Editing a minibinder against DinB

The target is DNA damage-inducible protein DinB from Neptunitalea: MNTFNLLSVLNSNEFVEYQVVYLNLIKEEGIIKNLHDSLIKFNELIETIPSEKYLYSYADGKWTIQEVLQHIIDTERIFQYRGMSIARGEKVNLLGFDENNYVKNSYATNRNFDSLISEFWAVRKSSIELFQYLDNQVLNNLGTANNHSISTRAVGYFLTGHLLHHLEILKERYL

The starting binder, a 70-residue minibinder: MNKPEEEMTLADIKRLHAIELAEARREIAESGGAITEFESYDLLFAVNWRYVQRTYRYRARERARKARGQ

In silico complex, binder last:
């Protein structure tokens, strides 16, 4: 059985250096397969979180579990916008976002935990629909985000890698 | 499951999920290729989505009960 290595499939102009830690978590080929499989892994981990930990942070200045979930949701929406824009041939340099300010201004700690779970499932369904109908030529489109070249397909894989990264953090640091 | 949703416990919801998931996986396996790969993903998504929604509604009902002091 051959081991899939996404970073040897992508050209260096399809992703940004900071994304390597996320893209390296992709162990199987297929954007849609990974979006579905990582959602199952998300649900499995979320069910292990005791309710007394929903607002837990492992150190001062670190996000609570609900804030981590909000960050996952926000990032998915931002990268849907990037994936859609690049797929549509957008040439404008797409902006980054200040993830700490987004989390701070989200007031995620005031939400019911299950509403965050429900929102992530809805956002992930939107990701699946967006990428499922893109042909291979469009998946190879290059665009620019934060002054770096990135491809539609690299964005598609990043959605899974970003989720998996935060699931590992939750398991290792919060649980 | 023959219980109205409003009467289901979390254990009931988990059991219904396991039943629906097993039924969906059986239907996919027995289709002989009539259900495509993407259609099978959509079927499983729908099963898991119902579970998420039932769990959300269950926990909303439990919060309301606790707020009434029950």
């Amino acid at each position: 059985m051959n081991t899939f290595n996404l970073l040897s499939v992508l050209n260096s102009n399809e992703f940004v250096e900071y994304q390597v830690v996320y893209l390296n978590l992709i162990k199987e080929e297929g954007i849609i397969k990974n979006l579905h499989d990582s959602l199952i892994k998300f649900n499995e981990l979320i069910e292990t979180i005791p309710s007394e930990k929903y607002l837990y942070s492992y150190a001062d200045g670190k996000w609570t579990i609900q804030e981590v979930l909000q960050h996952i949701i926000d990032t998915e929406r931002i990268f849907q916008y990037r994936g859609m824009s690049i797929a549509r041939g957008e040439k404008v340099n797409l902006l980054g976002f200040d993830e700490n300010n987004y989390v701070k201004n989200s007031y995620a700690t005031n939400r019911n935990f299950d509403s965050l779970i429900s929102e992530f499932w809805a956002v992930r369904k939107s990701s699946i629909e967006l990428f499922q109908y893109l042909d291979n030529q469009v998946l190879n489109n290059l665009g620019t985000a934060n002054n770096h070249s990135i491809s539609t397909r690299a964005v598609g894989y990043f959605l899974t890698g970003h989720l998996l990264h935060h699931l590992e953090i939750l398991k290792e640091r919060y649980l | 499951m023959n219980k109205p949703e409003e009467e289901m416990t979390l254990a009931d919801i988990k059991r219904l999920h396991a039943i629906e998931l097993a039924e969906a996986r059986r239907e996919i396996a027995e289709s002989g290729g009539a259900i495509t790969e993407f259609e099978s993903y959509d079927l499983l998504f729908a099963v898991n989505w119902r579970y998420v929604q039932r769990t959300y509604r269950y926990r909303a009902r439990e919060r309301a009960r606790k707020a009434r002091g029950q």

All structures and binding outcomes here come from computed models of the complex, not from measurement.

1. Q: Does the R59H mutant outperform the starting design at binding? A: No, it is predicted to underperform by far. R59, on the binder's second helix, lies against target D114 and forms a salt bridge with it. Histidine is shorter and mostly uncharged, so it probably cannot hold that pairing, and the mutant cannot be placed reliably on the target.

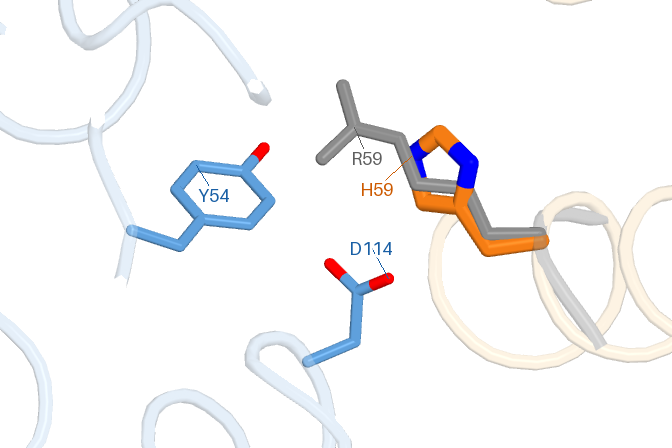
R59H laid onto the starting pose near target Y54 and D114, with the old side chain gray, the new one orange and target residues blue. Dashes in these pictures mark polar contacts in a single prediction; a bond that most other predictions lack is treated as absent in the text.

2. Q: If Y41F goes into the binder, is the complex more or less stable? A: Less stable, as modelled. Either ring at this second-helix position rests on target I32, K33 and H36. Tyrosine's hydroxyl seems to contribute something, but the contacts do not show what.

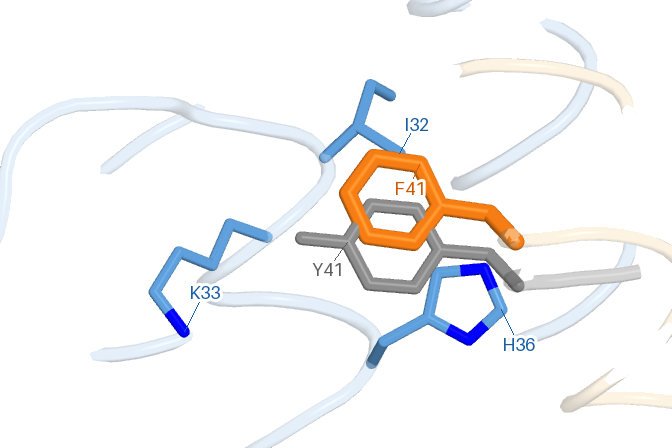
Y41F beside target I32, K33 and H36.

3. Q: Is the mutant with F38L and F45E expected to keep, gain or lose binding? A: It is expected to lose some. On the binder's second helix, F38 meets target I32 and Q132, while F45 nestles among target H36, L39, W121, K125 and I128. The mutant has no dependable pose. Burying a charge in that largely nonpolar patch is a plausible cost, though neither edit is tested alone.

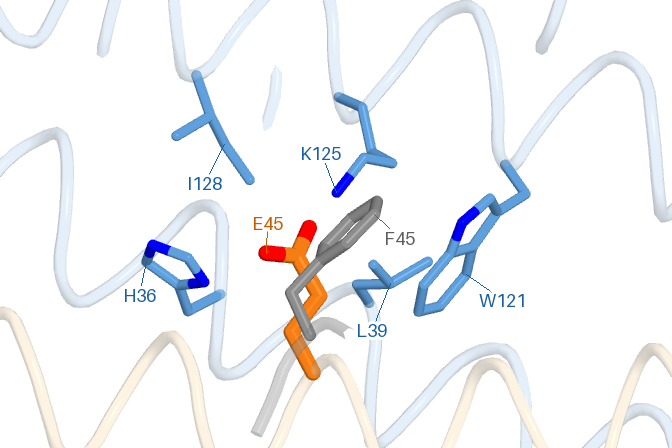
F45E among target H36, L39, W121, K125 and I128.

4. Q: How does R59D change binding to the target? A: It severely erodes predicted binding. A short acid replaces the arginine that pairs with target D114, and no clear binding position emerges. Attraction probably gives way to repulsion.

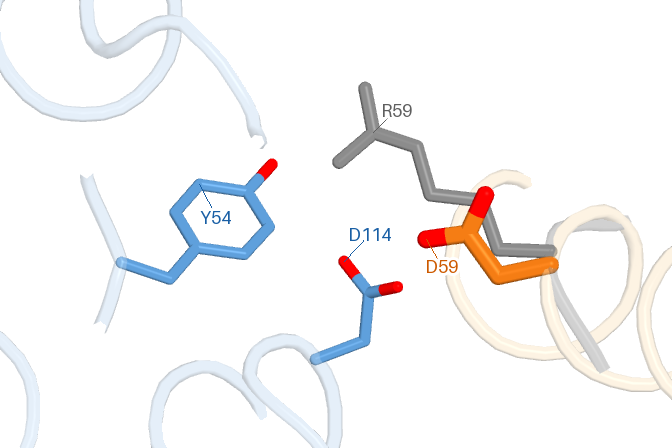
R59D laid onto the starting pose near target Y54 and D114.

5. Q: Do F38W and R59E make this a better binder? A: No, a far worse one by prediction. The first edit enlarges the ring facing target I32 and Q132, and the second reverses the charge facing target D114. The new pose is too uncertain to read. Losing the arginine could be enough to explain this, so the tryptophan cannot be judged.

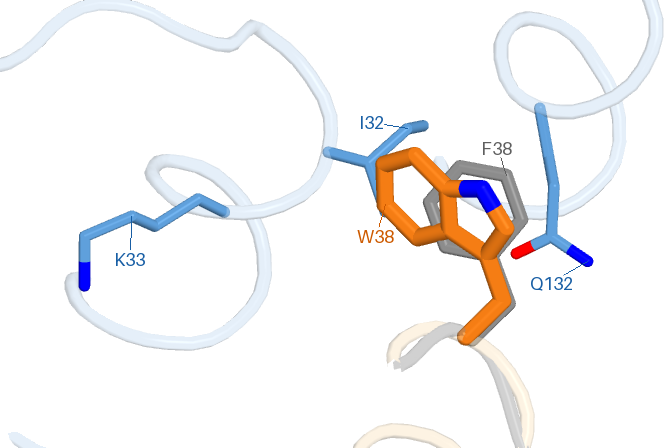
F38W laid onto the starting pose near target I32, K33 and Q132.

6. Q: What does Y51D do to affinity for the target? A: It raises predicted affinity, and this mutant becomes the running best. Binder Y51, on the second helix, leans on target E47 and hydrogen-bonds to it. Aspartate puts a like charge there, normally a drawback. However, K14 on the binder's first helix now forms a salt bridge with E47, and binder Y56 reaches target S118. Removing the bulky ring may let the binder settle better.

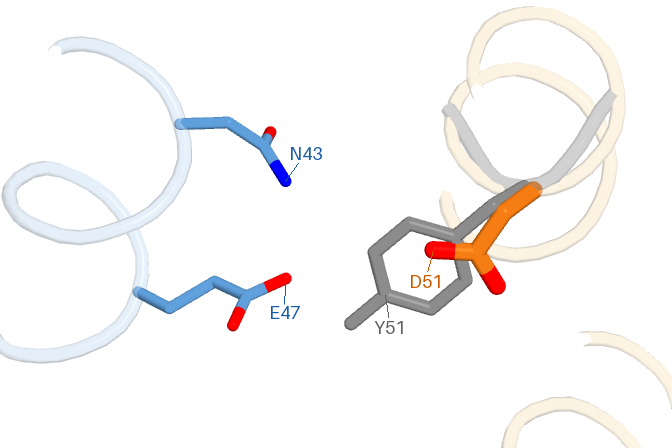
Y51D near target N43 and E47.

7. Q: Does the mutant with K14R and Y41L outperform the running best? A: No, its computed binding is much poorer. Binder R14 does not keep lysine's bridge to target E47. Leucine retains target H36 but gives up I32 and K33, and binder Y56 leaves target S118. Either edit could be responsible.

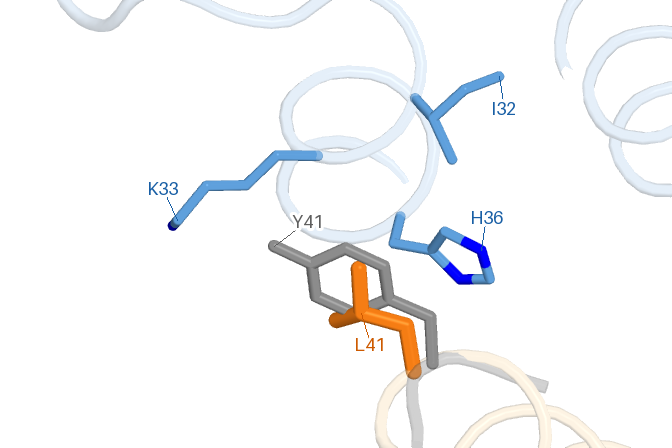
Y41L beside target I32, K33 and H36.

8. Q: With W49Q in the binder, is the complex more or less stable? A: About equally stable in the model, so the edit is not kept. W49, on the second helix, covers target S118 and W121. Glutamine contacts only W121, and binder Y56 also loses S118. The large ring appears dispensable here.

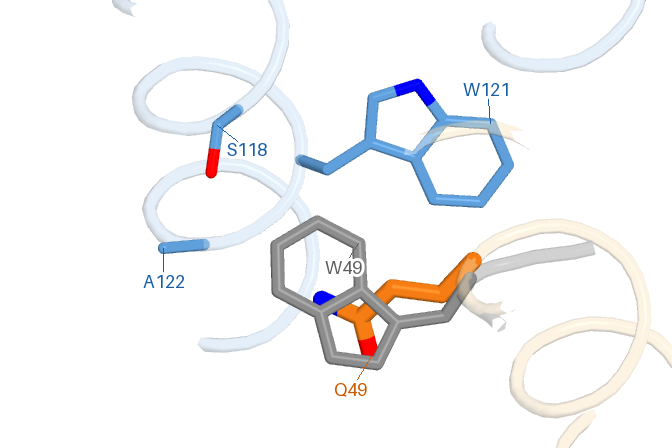
W49Q near target S118, W121 and A122.

9. Q: Should the F38I mutant keep, gain or lose binding? A: It is predicted to keep about the same binding, and the running best stands. Phenylalanine sits against target I32 and Q132, whereas isoleucine only grazes Q132 and Y133. Binder Y41 loses target I32, and binder Q53 loses its hydrogen bond to target S118, suggesting that these contacts matter little.

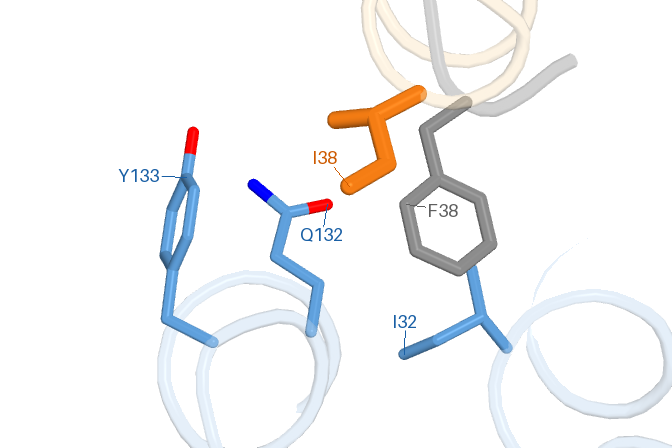
F38I near target I32, Q132 and Y133.

10. Q: How do H17N and Y56F change binding? A: They greatly boost predicted binding, and both join Y51D in the running best. Position 17, on the first helix, has no lasting target contact before or after. The ring at 56, on the second, keeps target D114 and S118 and trades S115 for I117, a nonpolar partner suited to phenylalanine. Meanwhile, binder N48 eases off target W121, and binder Q53 drops its hydrogen bond to S118. The edits arrive together, so neither can take sole credit.

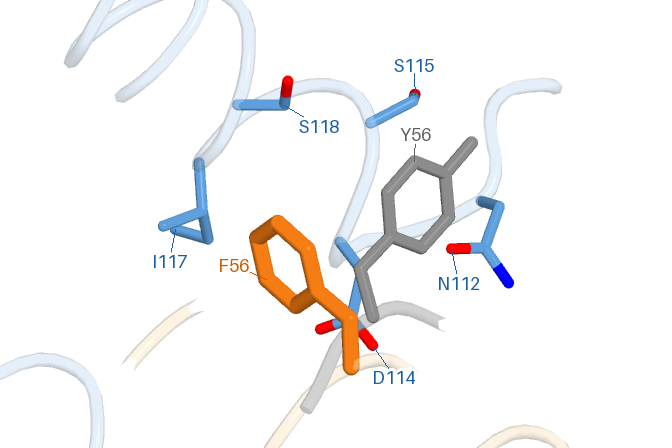
Y56F among target N112, D114, S115, I117 and S118.

11. Q: Do N48S and T55V make this a better binder? A: No, a worse one as modelled. Both lie on the second helix. N48 only brushes target I40 and W121, serine settles against W121, and neither residue at 55 steadily engages the target. Binder K14 and D51 both lose their interactions with target E47, but which edit does the harm is unclear.

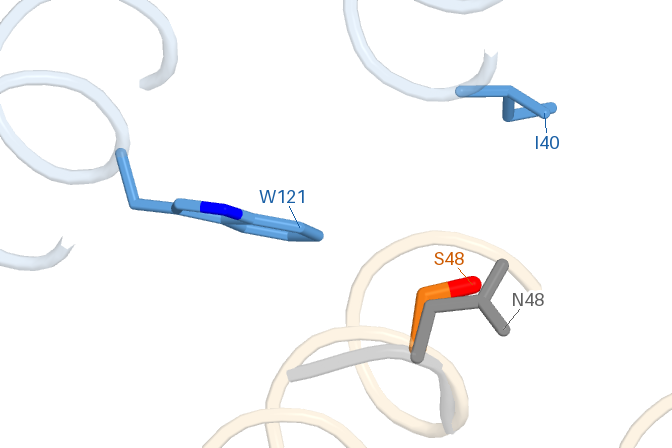
N48S beside target I40 and W121.

12. Q: What does R59E alone do to affinity? A: It lowers predicted affinity sharply. The salt bridge with target D114 becomes a meeting of two negative charges, while binder F45 loses target I128 and binder F56 loses target S118. Together with the histidine and aspartate results, this suggests the site needs a positive charge that can reach D114.

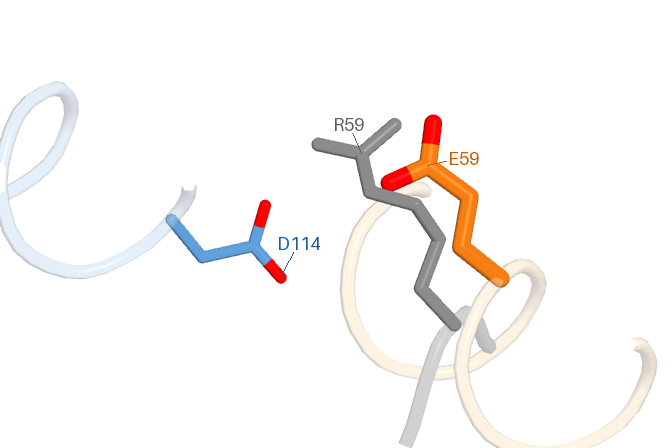
R59E facing target D114.

13. Q: Does the mutant with N48S and D51G outperform the running best? A: No, it is predicted to underperform. Serine again rests on target W121, and glycine removes the like charge near target E47. Binder K14 swaps its salt bridge for packing against E47 and a hydrogen bond to that residue's backbone, and binder F45 loses target I128. The new contacts apparently do not make up for what is lost.

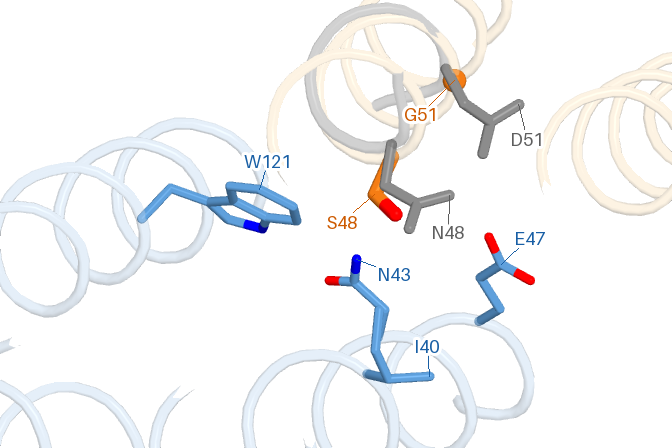
N48S and D51G near target I40, N43, E47 and W121.

14. Q: If N48S and W49Q go in together, is the complex more or less stable? A: Less stable, by prediction. The binder shifts: its S48 hydrogen-bonds to target N43, and its Q49 keeps target W121 but not S118. Binder V52 gains target N43 and I46, and binder F56 also meets I46. In exchange, binder K14 loses its bridge to target E47 and binder F45 loses target H36. The shifted pose seems a poorer fit.

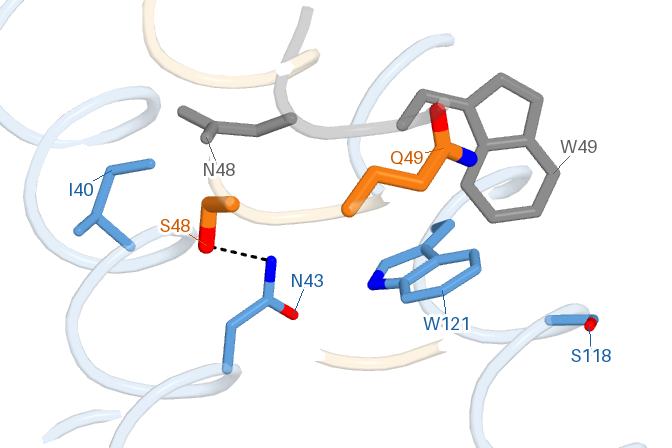
W49Q and N48S near target I40, N43, S118 and W121.

15. Q: Is the D51G mutant expected to keep, gain or lose binding? A: It is expected to keep it about level, so D51 stays. Glycine makes no lasting target contact, binder K14 loses its bridge to target E47, and binder N48 closes on target W121. The earlier gain at 51 may therefore owe more to removing tyrosine than to that bridge. This also points to N48S as the costly edit in mutant 13.

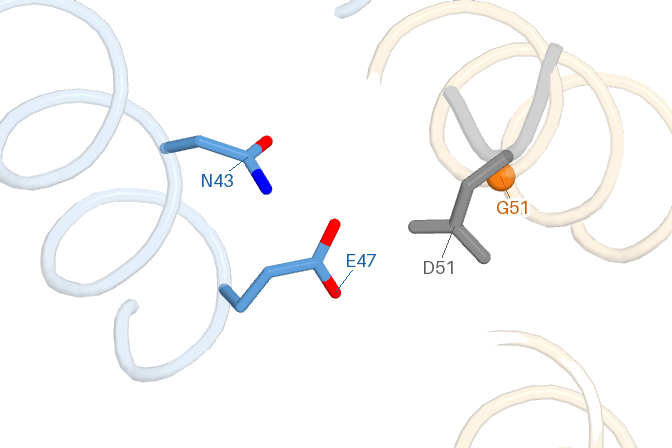
D51G near target N43 and E47.

16. Q: How do D42E and R63I change binding? A: They erode predicted binding. Both are on the second helix. Glutamate, like aspartate, bridges to target K125 and sits near target E129, while isoleucine gives up arginine's faint contact with target N112 and D114. Binder F38 loses target I32 and binder F45 loses target I128. Looser packing may be the cost, but it cannot be assigned to one edit.

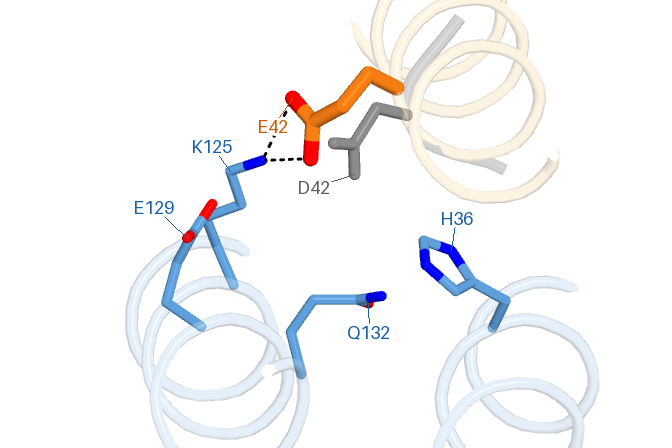
D42E near target H36, K125, E129 and Q132.

The best design overall is mutant 10, which carries H17N, Y51D and Y56F and is predicted to bind far better than the start, with a confidently modelled interface: MNKPEEEMTLADIKRLNAIELAEARREIAESGGAITEFESYDLLFAVNWRDVQRTFRYRARERARKARGQ

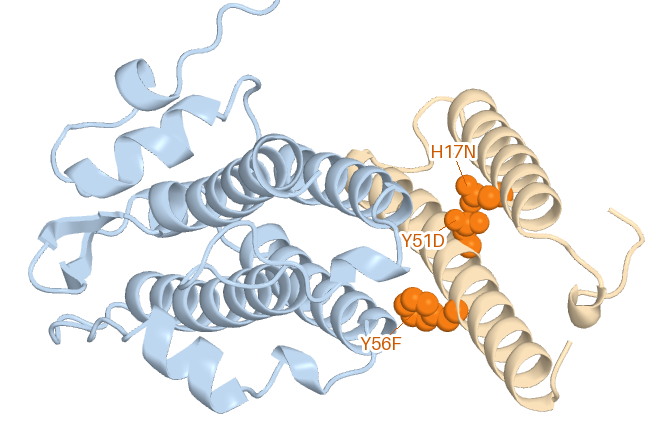
The final complex, with the target pale blue, the binder pale orange and the side chains changed by H17N, Y51D and Y56F as orange spheres.

The predictions favor a binder that works mainly through its second helix. The clearest preference is for arginine at 59, opposite target D114. Tyrosine is favored at 41, against target I32, K33 and H36. The best design also seats F45 in the largely nonpolar patch around target L39, W121 and I128, pairs D42 with target K125, and lays F56 against target I117, although these binder positions are only ever edited alongside others.

At binder position 51, the predictions favor a small residue over tyrosine, with no apparent need for charge. Position 38 tolerates isoleucine and 49 tolerates glutamine, each as a lone edit. The predictions argue against histidine or an acid at 59 and against dropping the hydroxyl at 41. With less certainty, they also disfavor an acid at 45 and serine at 48, which fares worse in every pairing tried.